The target is an SMI1/KNR4 family protein from Curtobacterium.

Target sequence: MRQRQTTGVERRQLDALAITPEGFRYPERFQQALAQQPLPEITPFMWLSEYEDQATNWAEIVATQFPARTLVPFAKHEDTDDVFCFEATDHSGNPPVHIIHTFTTPGWEYRGTWSTFDVWWEEMEEQHAAWLAEQEAEED

Starting binder: GWKPSKKYRKKKRKKIKVLKKLYKKLDKDLDKVKNDKELAKVVKKHAKEILKYIEENASEEDDLILKDYLLKLAENDPDKFARHFLTRVN

This is the structural model for those sequences.
């Protein structure tokens, strides 16, 4: 089984759409980000839609481990089990984003929340800029 | 904002590198699978080595939870074992 980078303007959670909770609406800015070629750089984080099937498989993992929650994963930290998920009980089109530590004891998975996707995106841009500065400083 | 330490990240990368090699071994045999019985047999074979590595190198609670998660999949849903293992190490 080979993992391939996705292409094209319909890269948003293609396989995860079949399991997206009823009434949930993806943010407009998220859809615009996924339509870009290449995807916006957010290192040290990654978009789950960057690779074939990754969004679907993470949705299955999160639903299996935390069945009391209604979450739509869309991004994660590259080096850890921390996954960014929309609060899918919010149907406004700009839901809160939670950071969920997977493979942990249920009840201890929440590691942070941003009030909206827009707020999350602004922080990811800041963290990406900080990551670039660390690379330029030759820390390794 | 949330930020994992550099030490924690480096440790995770080292384990992921080994697990990726173990996945490649599984993947080679998966290319030969023709039915569900062969899939279950191939997954059961490779899961022994994968789960042994995870258990022997466990340093955090999340490592043991990963082991238990993958053990259950190897026994009950070999297709999910392969997909979720690949997803986790990627």
């Amino acid at each position: 089984m080979r993992q391939r980078q996705t292409t094209g303007v319909e890269r948003r959670q293609l396989d995860a759409l079949a399991i997206t909770p009823e009434g949930f609406r993806y943010p407009e800015r998220f859809q615009q980000a996924l339509a870009q070629q290449p995807l916006p750089e957010i290192t040290p984080f990654m978009w789950l839609s960057e690779y074939e099937d990754q969004a679907t498989n993470w949705a299955e993992i999160v639903a299996t481990q935390f069945p009391a929650r209604t979450l739509v994963p869309f991004a994660k930290h590259e080096d850890t089990d921390d996954v960014f998920c929309f609060e899918a009980t919010d149907h406004s089109g700009n839901p809160p984003v939670h950071i969920i530590h997977t493979f942990t004891t249920p009840g201890w998975e929440y590691r942070g929340t941003w009030s909206t996707f827009d707020v999350w995106w602004e922080e990811m841009e800041e963290q990406h800029a900080a990551w670039l500065a660390e690379q330029e400083a030759e820390e390794d | 904002g949330w930020k994992p330490s550099k030490k924690y990240r480096k440790k995770k990368r080292k384990k992921i590198k080994v697990l990726k090699k173990l996945y490649k071994k599984l993947d080679k045999d998966l290319d030969k699978v023709k039915n569900d019985k062969e899939l279950a047999k191939v997954v059961k074979k490779h899961a022994k080595e994968i789960l042994k590595y995870i258990e022997e190198n466990a340093s955090e609670e999340d490592d043991l939870i990963l082991k238990d998660y993958l053990l259950k999949l190897a026994e009950n849903d070999p297709d999910k074992f392969a997909r979720h293992f690949l997803t986790r190490v990627n």

All structures and outcomes here are computed predictions, with no binding measurements behind them.

## Trial 1: R9Q and R88Q

In the starting binder, the first baseline, R9 on helix 1 rests against target H77 and D79, while R88 on helix 4 touches target F103 and forms a salt bridge with D81. Changing both to glutamine is predicted to be harmful. Q9 holds no steady contact, Q88 only grazes the target, and the binder shifts. Losing two positive charges beside an acidic loop may be the cause.

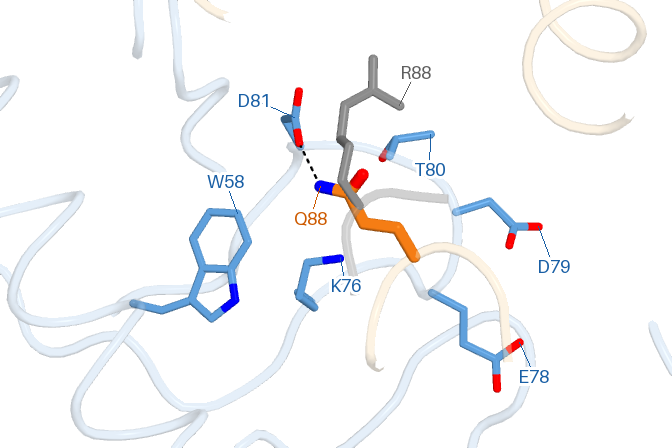
R88Q near target W58, D79 and D81, with the old binder laid onto the new pose, the old side chain gray, the new one orange and target residues blue. Each close-up shows one of several predicted models, with close polar atoms joined by dashes; a bond that most other predictions lack is treated as absent in the text.

## Trial 2: R13E, I65L and L66P

Binder R13 pairs with target D79; on helix 3, I65 and L66 meet target F103, with I65 also reaching T104. The triple mutant scores far below the baseline and cannot be placed reliably on the target. Glutamate could repel D79 and proline could break the helix, but no single mutation can be blamed.

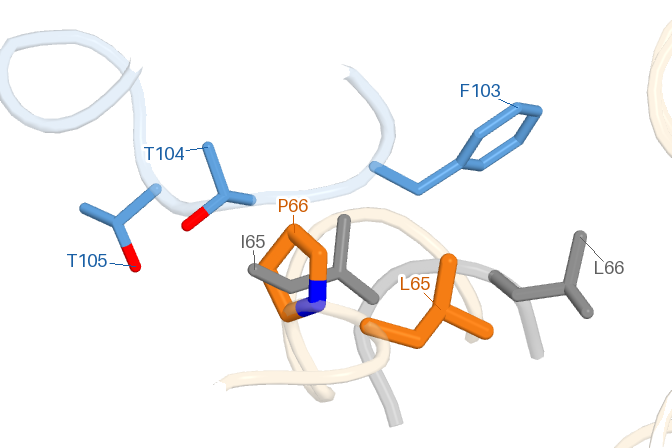
I65L and L66P with target F103, T104 and T105.

## Trial 3: R88Y

Tyrosine replaces binder R88, which lies against target D81 and F103. This is predicted to be helpful, and R88Y enters the baseline. Y88 keeps both partners, trading the salt bridge for a hydrogen bond to D81. Its ring probably suits F103 while its hydroxyl satisfies the aspartate, so a charge seems unnecessary here.

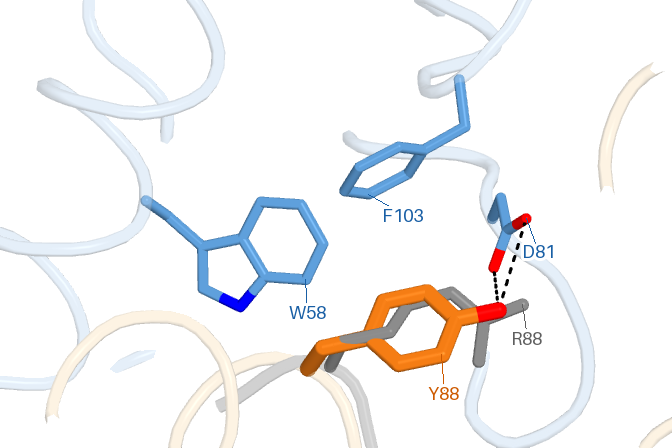
R88Y beside target W58, D81 and F103.

## Trial 4: T87Q

On binder helix 4, T87 hydrogen-bonds to target N57 and sits against W58. Glutamine here scores far below the baseline. Q87 touches target Q54, N57 and W58 without that hydrogen bond, and binder H84 loses contact with N57. The longer side chain may crowd the approach to this target helix.

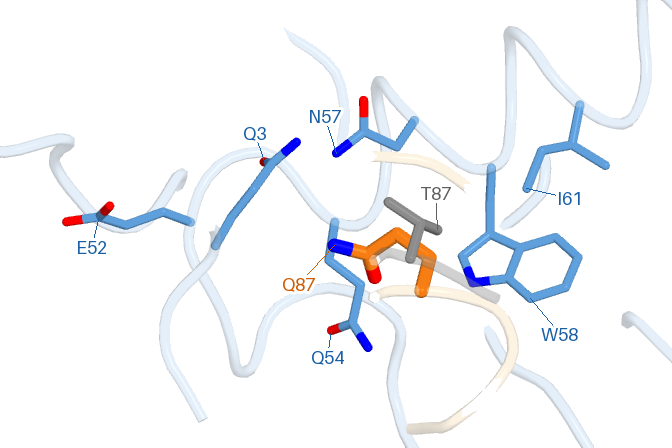
T87Q among target Q54, N57, W58 and I61.

## Trial 5: R9K, R13H and I65L

These mutations alter binder R9, against target H77 and D79; R13, salt-bridged to D79; and I65, against target F103 and T104. Together they are predicted to be harmful. K9 and L65 keep the same partners, while H13 offers D79 a hydrogen bond in place of the salt bridge. Weaker charge pairing is one plausible cause, and leucine's different shape is another.

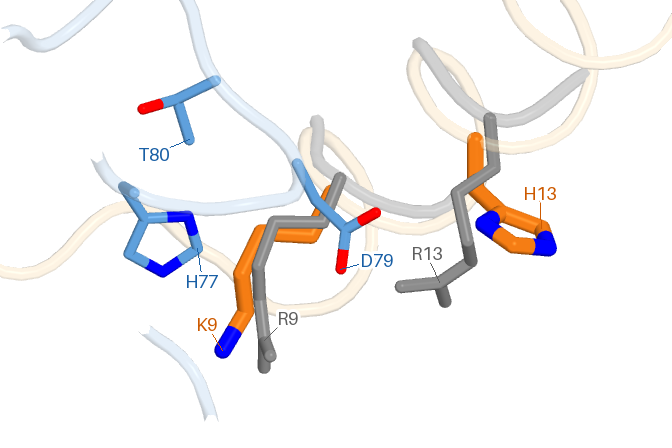
R9K and R13H alongside target H77, D79 and T80.

## Trial 6: R9H, I65L and L66Y

Binder R9 contacts target H77 and D79, while I65 and L66 share target F103. With histidine, leucine and tyrosine in their places, the design scores far below the baseline. Y66 still meets F103, but L65 retains only target T104, and H9 just brushes H77. The binder shifts and its W2 and P4 lose contacts, suggesting that the combination seats poorly.

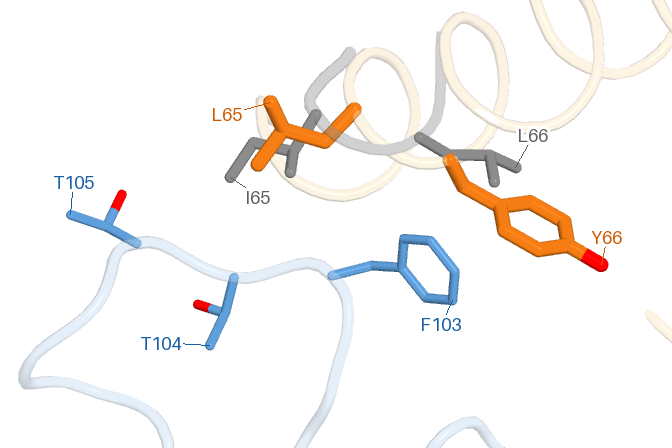
I65L and L66Y near target F103, T104 and T105.

## Trial 7: L39W and E61T

Binder L39 on helix 2 has no steady target contact, and E61 on helix 3 hydrogen-bonds to target T105. The two mutations are predicted to be harmless but bring no gain and are not kept. W39 finds no lasting partner and T61 hardly reaches T105. New contacts between binder D62 and target T104 may compensate.

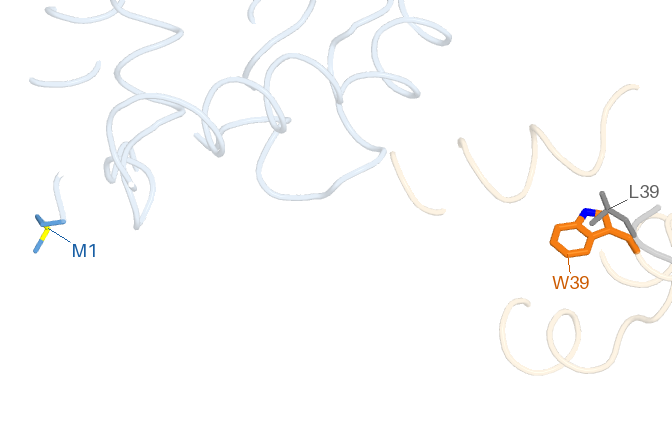
L39W with target M1.

## Trial 8: H84Q

Binder H84 lies along target N57, E60 and I61, hydrogen-bonding to E60. Glutamine scores level with the baseline, which stays as it is. Q84 preserves the hydrogen bond and the I61 contact, so the ring itself appears dispensable.

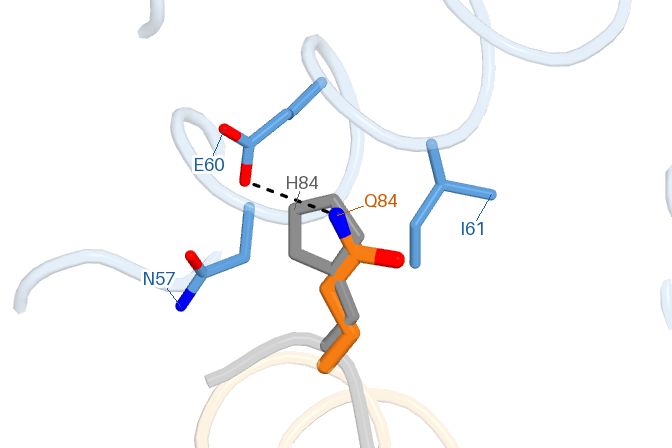
H84Q beside target N57, E60 and I61.

## Trial 9: V33A

V33 sits in a binder loop away from the target. Alanine is predicted to be harmless and is not carried forward. A33 also makes no contact, and although binder W2 loses touch with target H77 and D82, this has no evident cost.

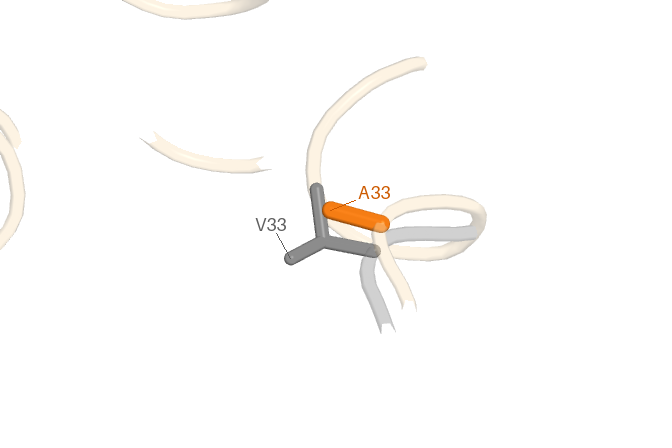
V33A, with no target residue near enough to draw.

## Trial 10: L30M and R83G

Binder L30 skims target R2, while R83 hydrogen-bonds to target N57 and forms a salt bridge with E60. The double mutant scores about even with the baseline and is set aside. M30 has no steady contact, and G83 reaches N57 through its backbone. The lost salt bridge apparently contributes little.

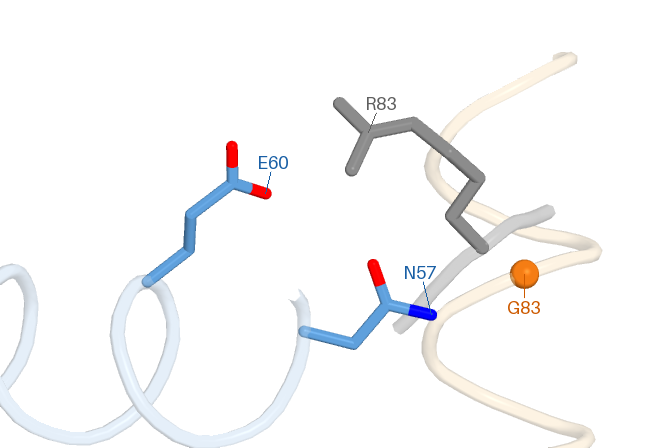
R83G near target N57 and E60.

## Trial 11: K12R and D62G

Binder K12 touches target D79 and pairs with D81. Binder D62 contacts target H101 and F103, but also puts its negative charge near D81. The two mutations together score above the baseline, and both are kept.

R12 retains the salt bridge and adds a hydrogen bond to the backbone of target T80, despite nearing the target's positive K76. G62 scarcely touches F103. The gain could come from the added hydrogen bond, from relieving repulsion with D81, or from both.

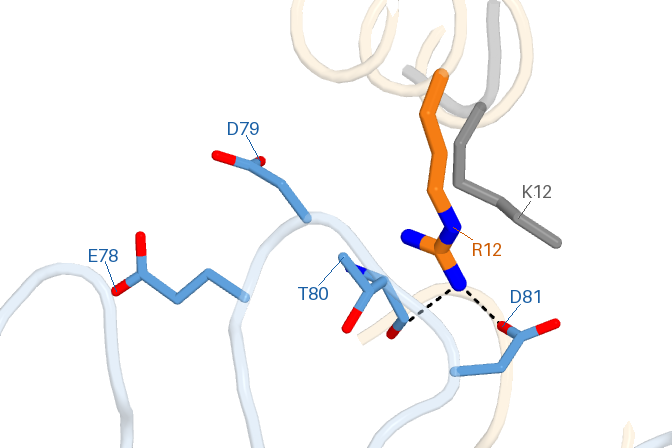
K12R beside target E78, D79, T80 and D81.

## Trial 12: D27W

Binder D27, on helix 1, forms a salt bridge with target R4. Tryptophan is predicted to be harmless, and the baseline is unchanged. W27 makes no steady contact, which suggests that this salt bridge is optional.

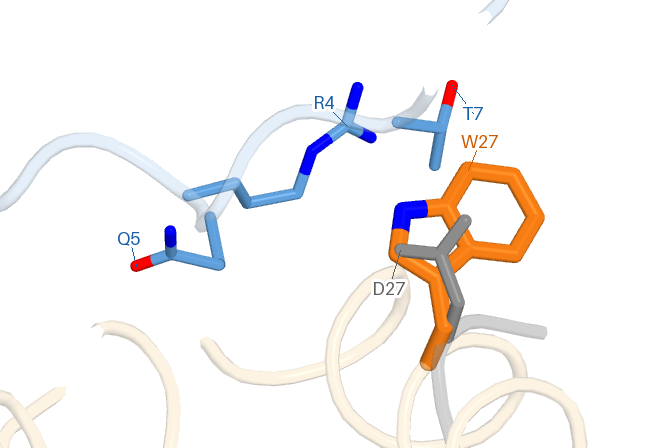
D27W with target R4, Q5 and T7.

## Trial 13: K80N

K80 on binder helix 4 only grazes target E60. Asparagine scores about the same and is not adopted. N80 is just as marginal a contact, probably explaining why the charge matters little.

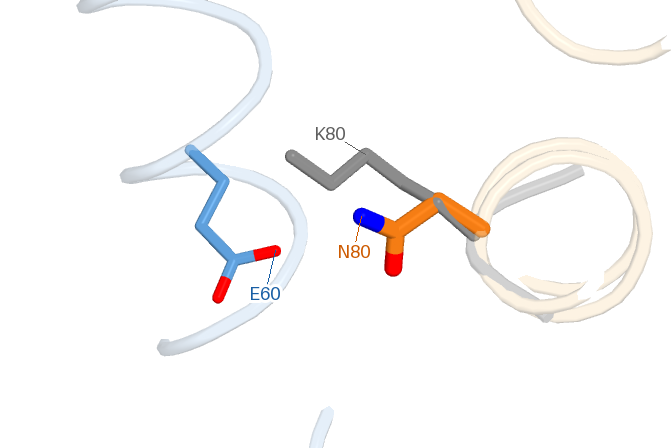
K80N near target E60.

## Trial 14: D27P and E61T

Binder D27 pairs with target R4, and binder E61 hydrogen-bonds to target T105. Replacing them with proline and threonine is predicted to be harmful. Both interactions disappear, though each loss is tolerated separately in trials 12 and 7. Proline may distort helix 1, or the two losses may add up.

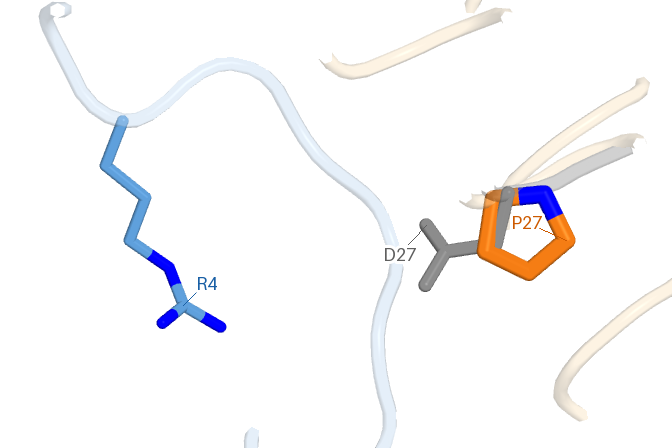
D27P with target R4.

## Trial 15: L30V, E61K and H84E

Binder L30 brushes target R2 and R4, E61 hydrogen-bonds to target T105, and H84 does so to target E60. This combination scores below the baseline. V30 rests on R4 and K61 keeps the T105 bond, but E84 sets a negative charge beside E60. Repulsion is a likely cause, since neutral glutamine is tolerated at 84, though H84E is not tested alone.

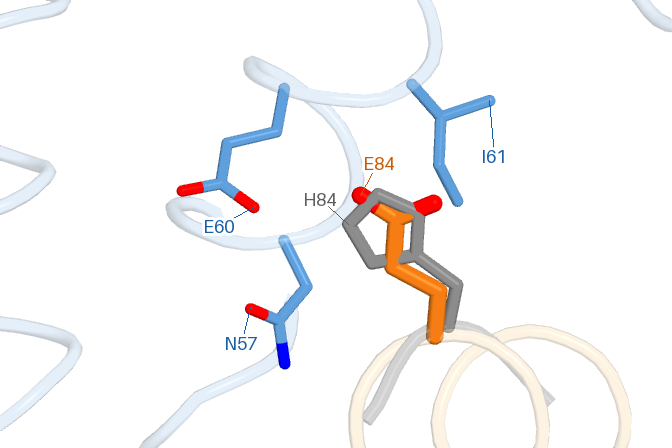
H84E beside target N57, E60 and I61.

## Trial 16: L64Y, L66F and T87A

Binder L64 has no steady contact, L66 meets target F103, and T87 contacts target N57 and W58. The three mutations are predicted to be helpful, and all join the baseline.

Y64 stays off the interface and F66 lies against F103. A87 sits on W58 and makes backbone hydrogen bonds to target Q54 and W58, and binder Y88 now reaches W58 too. A smaller residue at 87 may let the helices nestle together, consistent with glutamine's poor showing, but aromatic packing at 66 could also contribute.

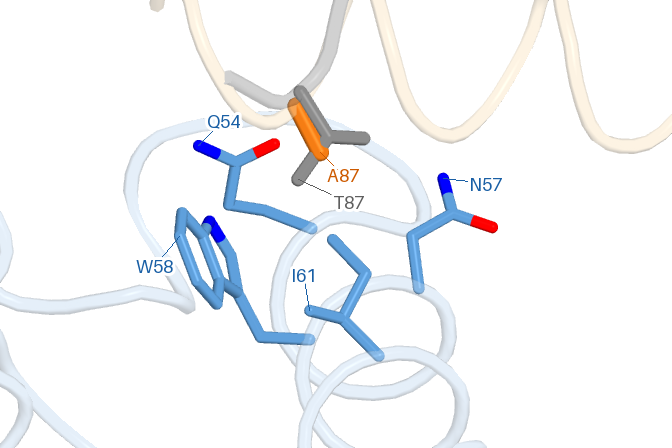
T87A among target Q54, N57, W58 and I61.

## Trial 17: R12K

This mutation restores lysine at binder position 12, where arginine pairs with target D81 and hydrogen-bonds to the T80 backbone. It is predicted to be harmless, and the baseline keeps R12. K12 holds the salt bridge without the backbone bond. That points toward D62G as the source of the gain in trial 11, although the surrounding sequence now differs.

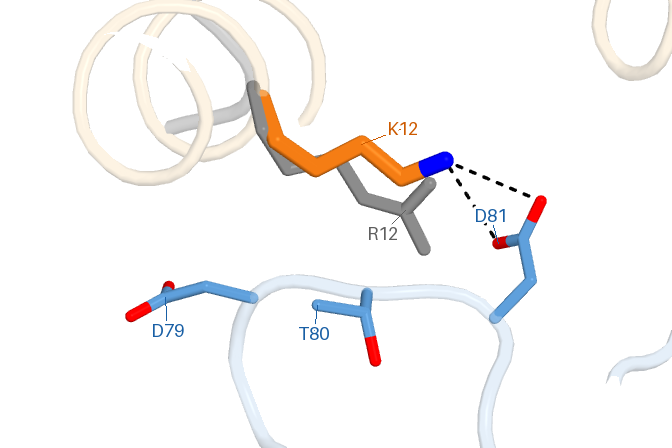
R12K beside target D79, T80 and D81.

## The resulting design

The best design carries K12R, D62G, L64Y, L66F, T87A and R88Y, and scores far above the starting binder.

Final sequence: GWKPSKKYRKKRRKKIKVLKKLYKKLDKDLDKVKNDKELAKVVKKHAKEILKYIEENASEEGDYIFKDYLLKLAENDPDKFARHFLAYVN

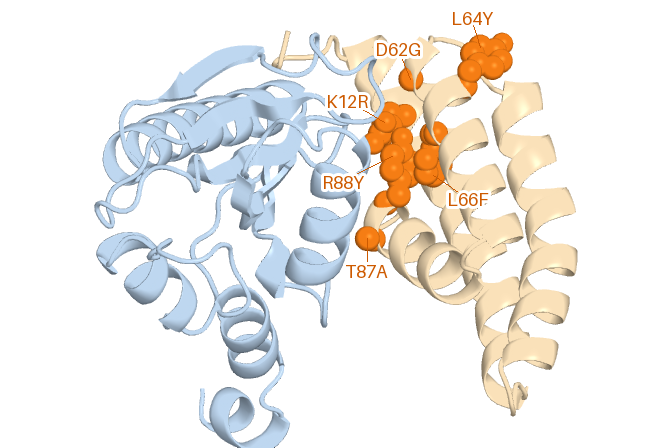
The whole final complex, with the target pale blue, the binder pale orange and side chains that differ from the start as orange spheres.

## What the predictions favor

Facing the target's acidic D79 and D81, the predictions favor positive side chains on binder helix 1: arginine at 9 and 13, and either arginine or lysine at 12. Around target F103 they favor hydrophobic and aromatic packing from binder I65, F66 and Y69. Every trial that alters binder 9, 13 or 65 scores below its baseline, though none changes them singly.

On binder helix 4, the clearest preference is tyrosine at 88, which spans target W58, D81 and F103. Position 87 appears to suit a small residue, and 84 a hydrogen-bond donor for target E60, such as histidine or glutamine. The salt bridges from binder 27 and 83 look expendable.

The predictions argue strongly against glutamine at binder 87. Less certainly, because the evidence comes from combined mutations, they disfavor proline within the helices and acidic residues at binder 13, 62 and 84, where the target already presents negative charge.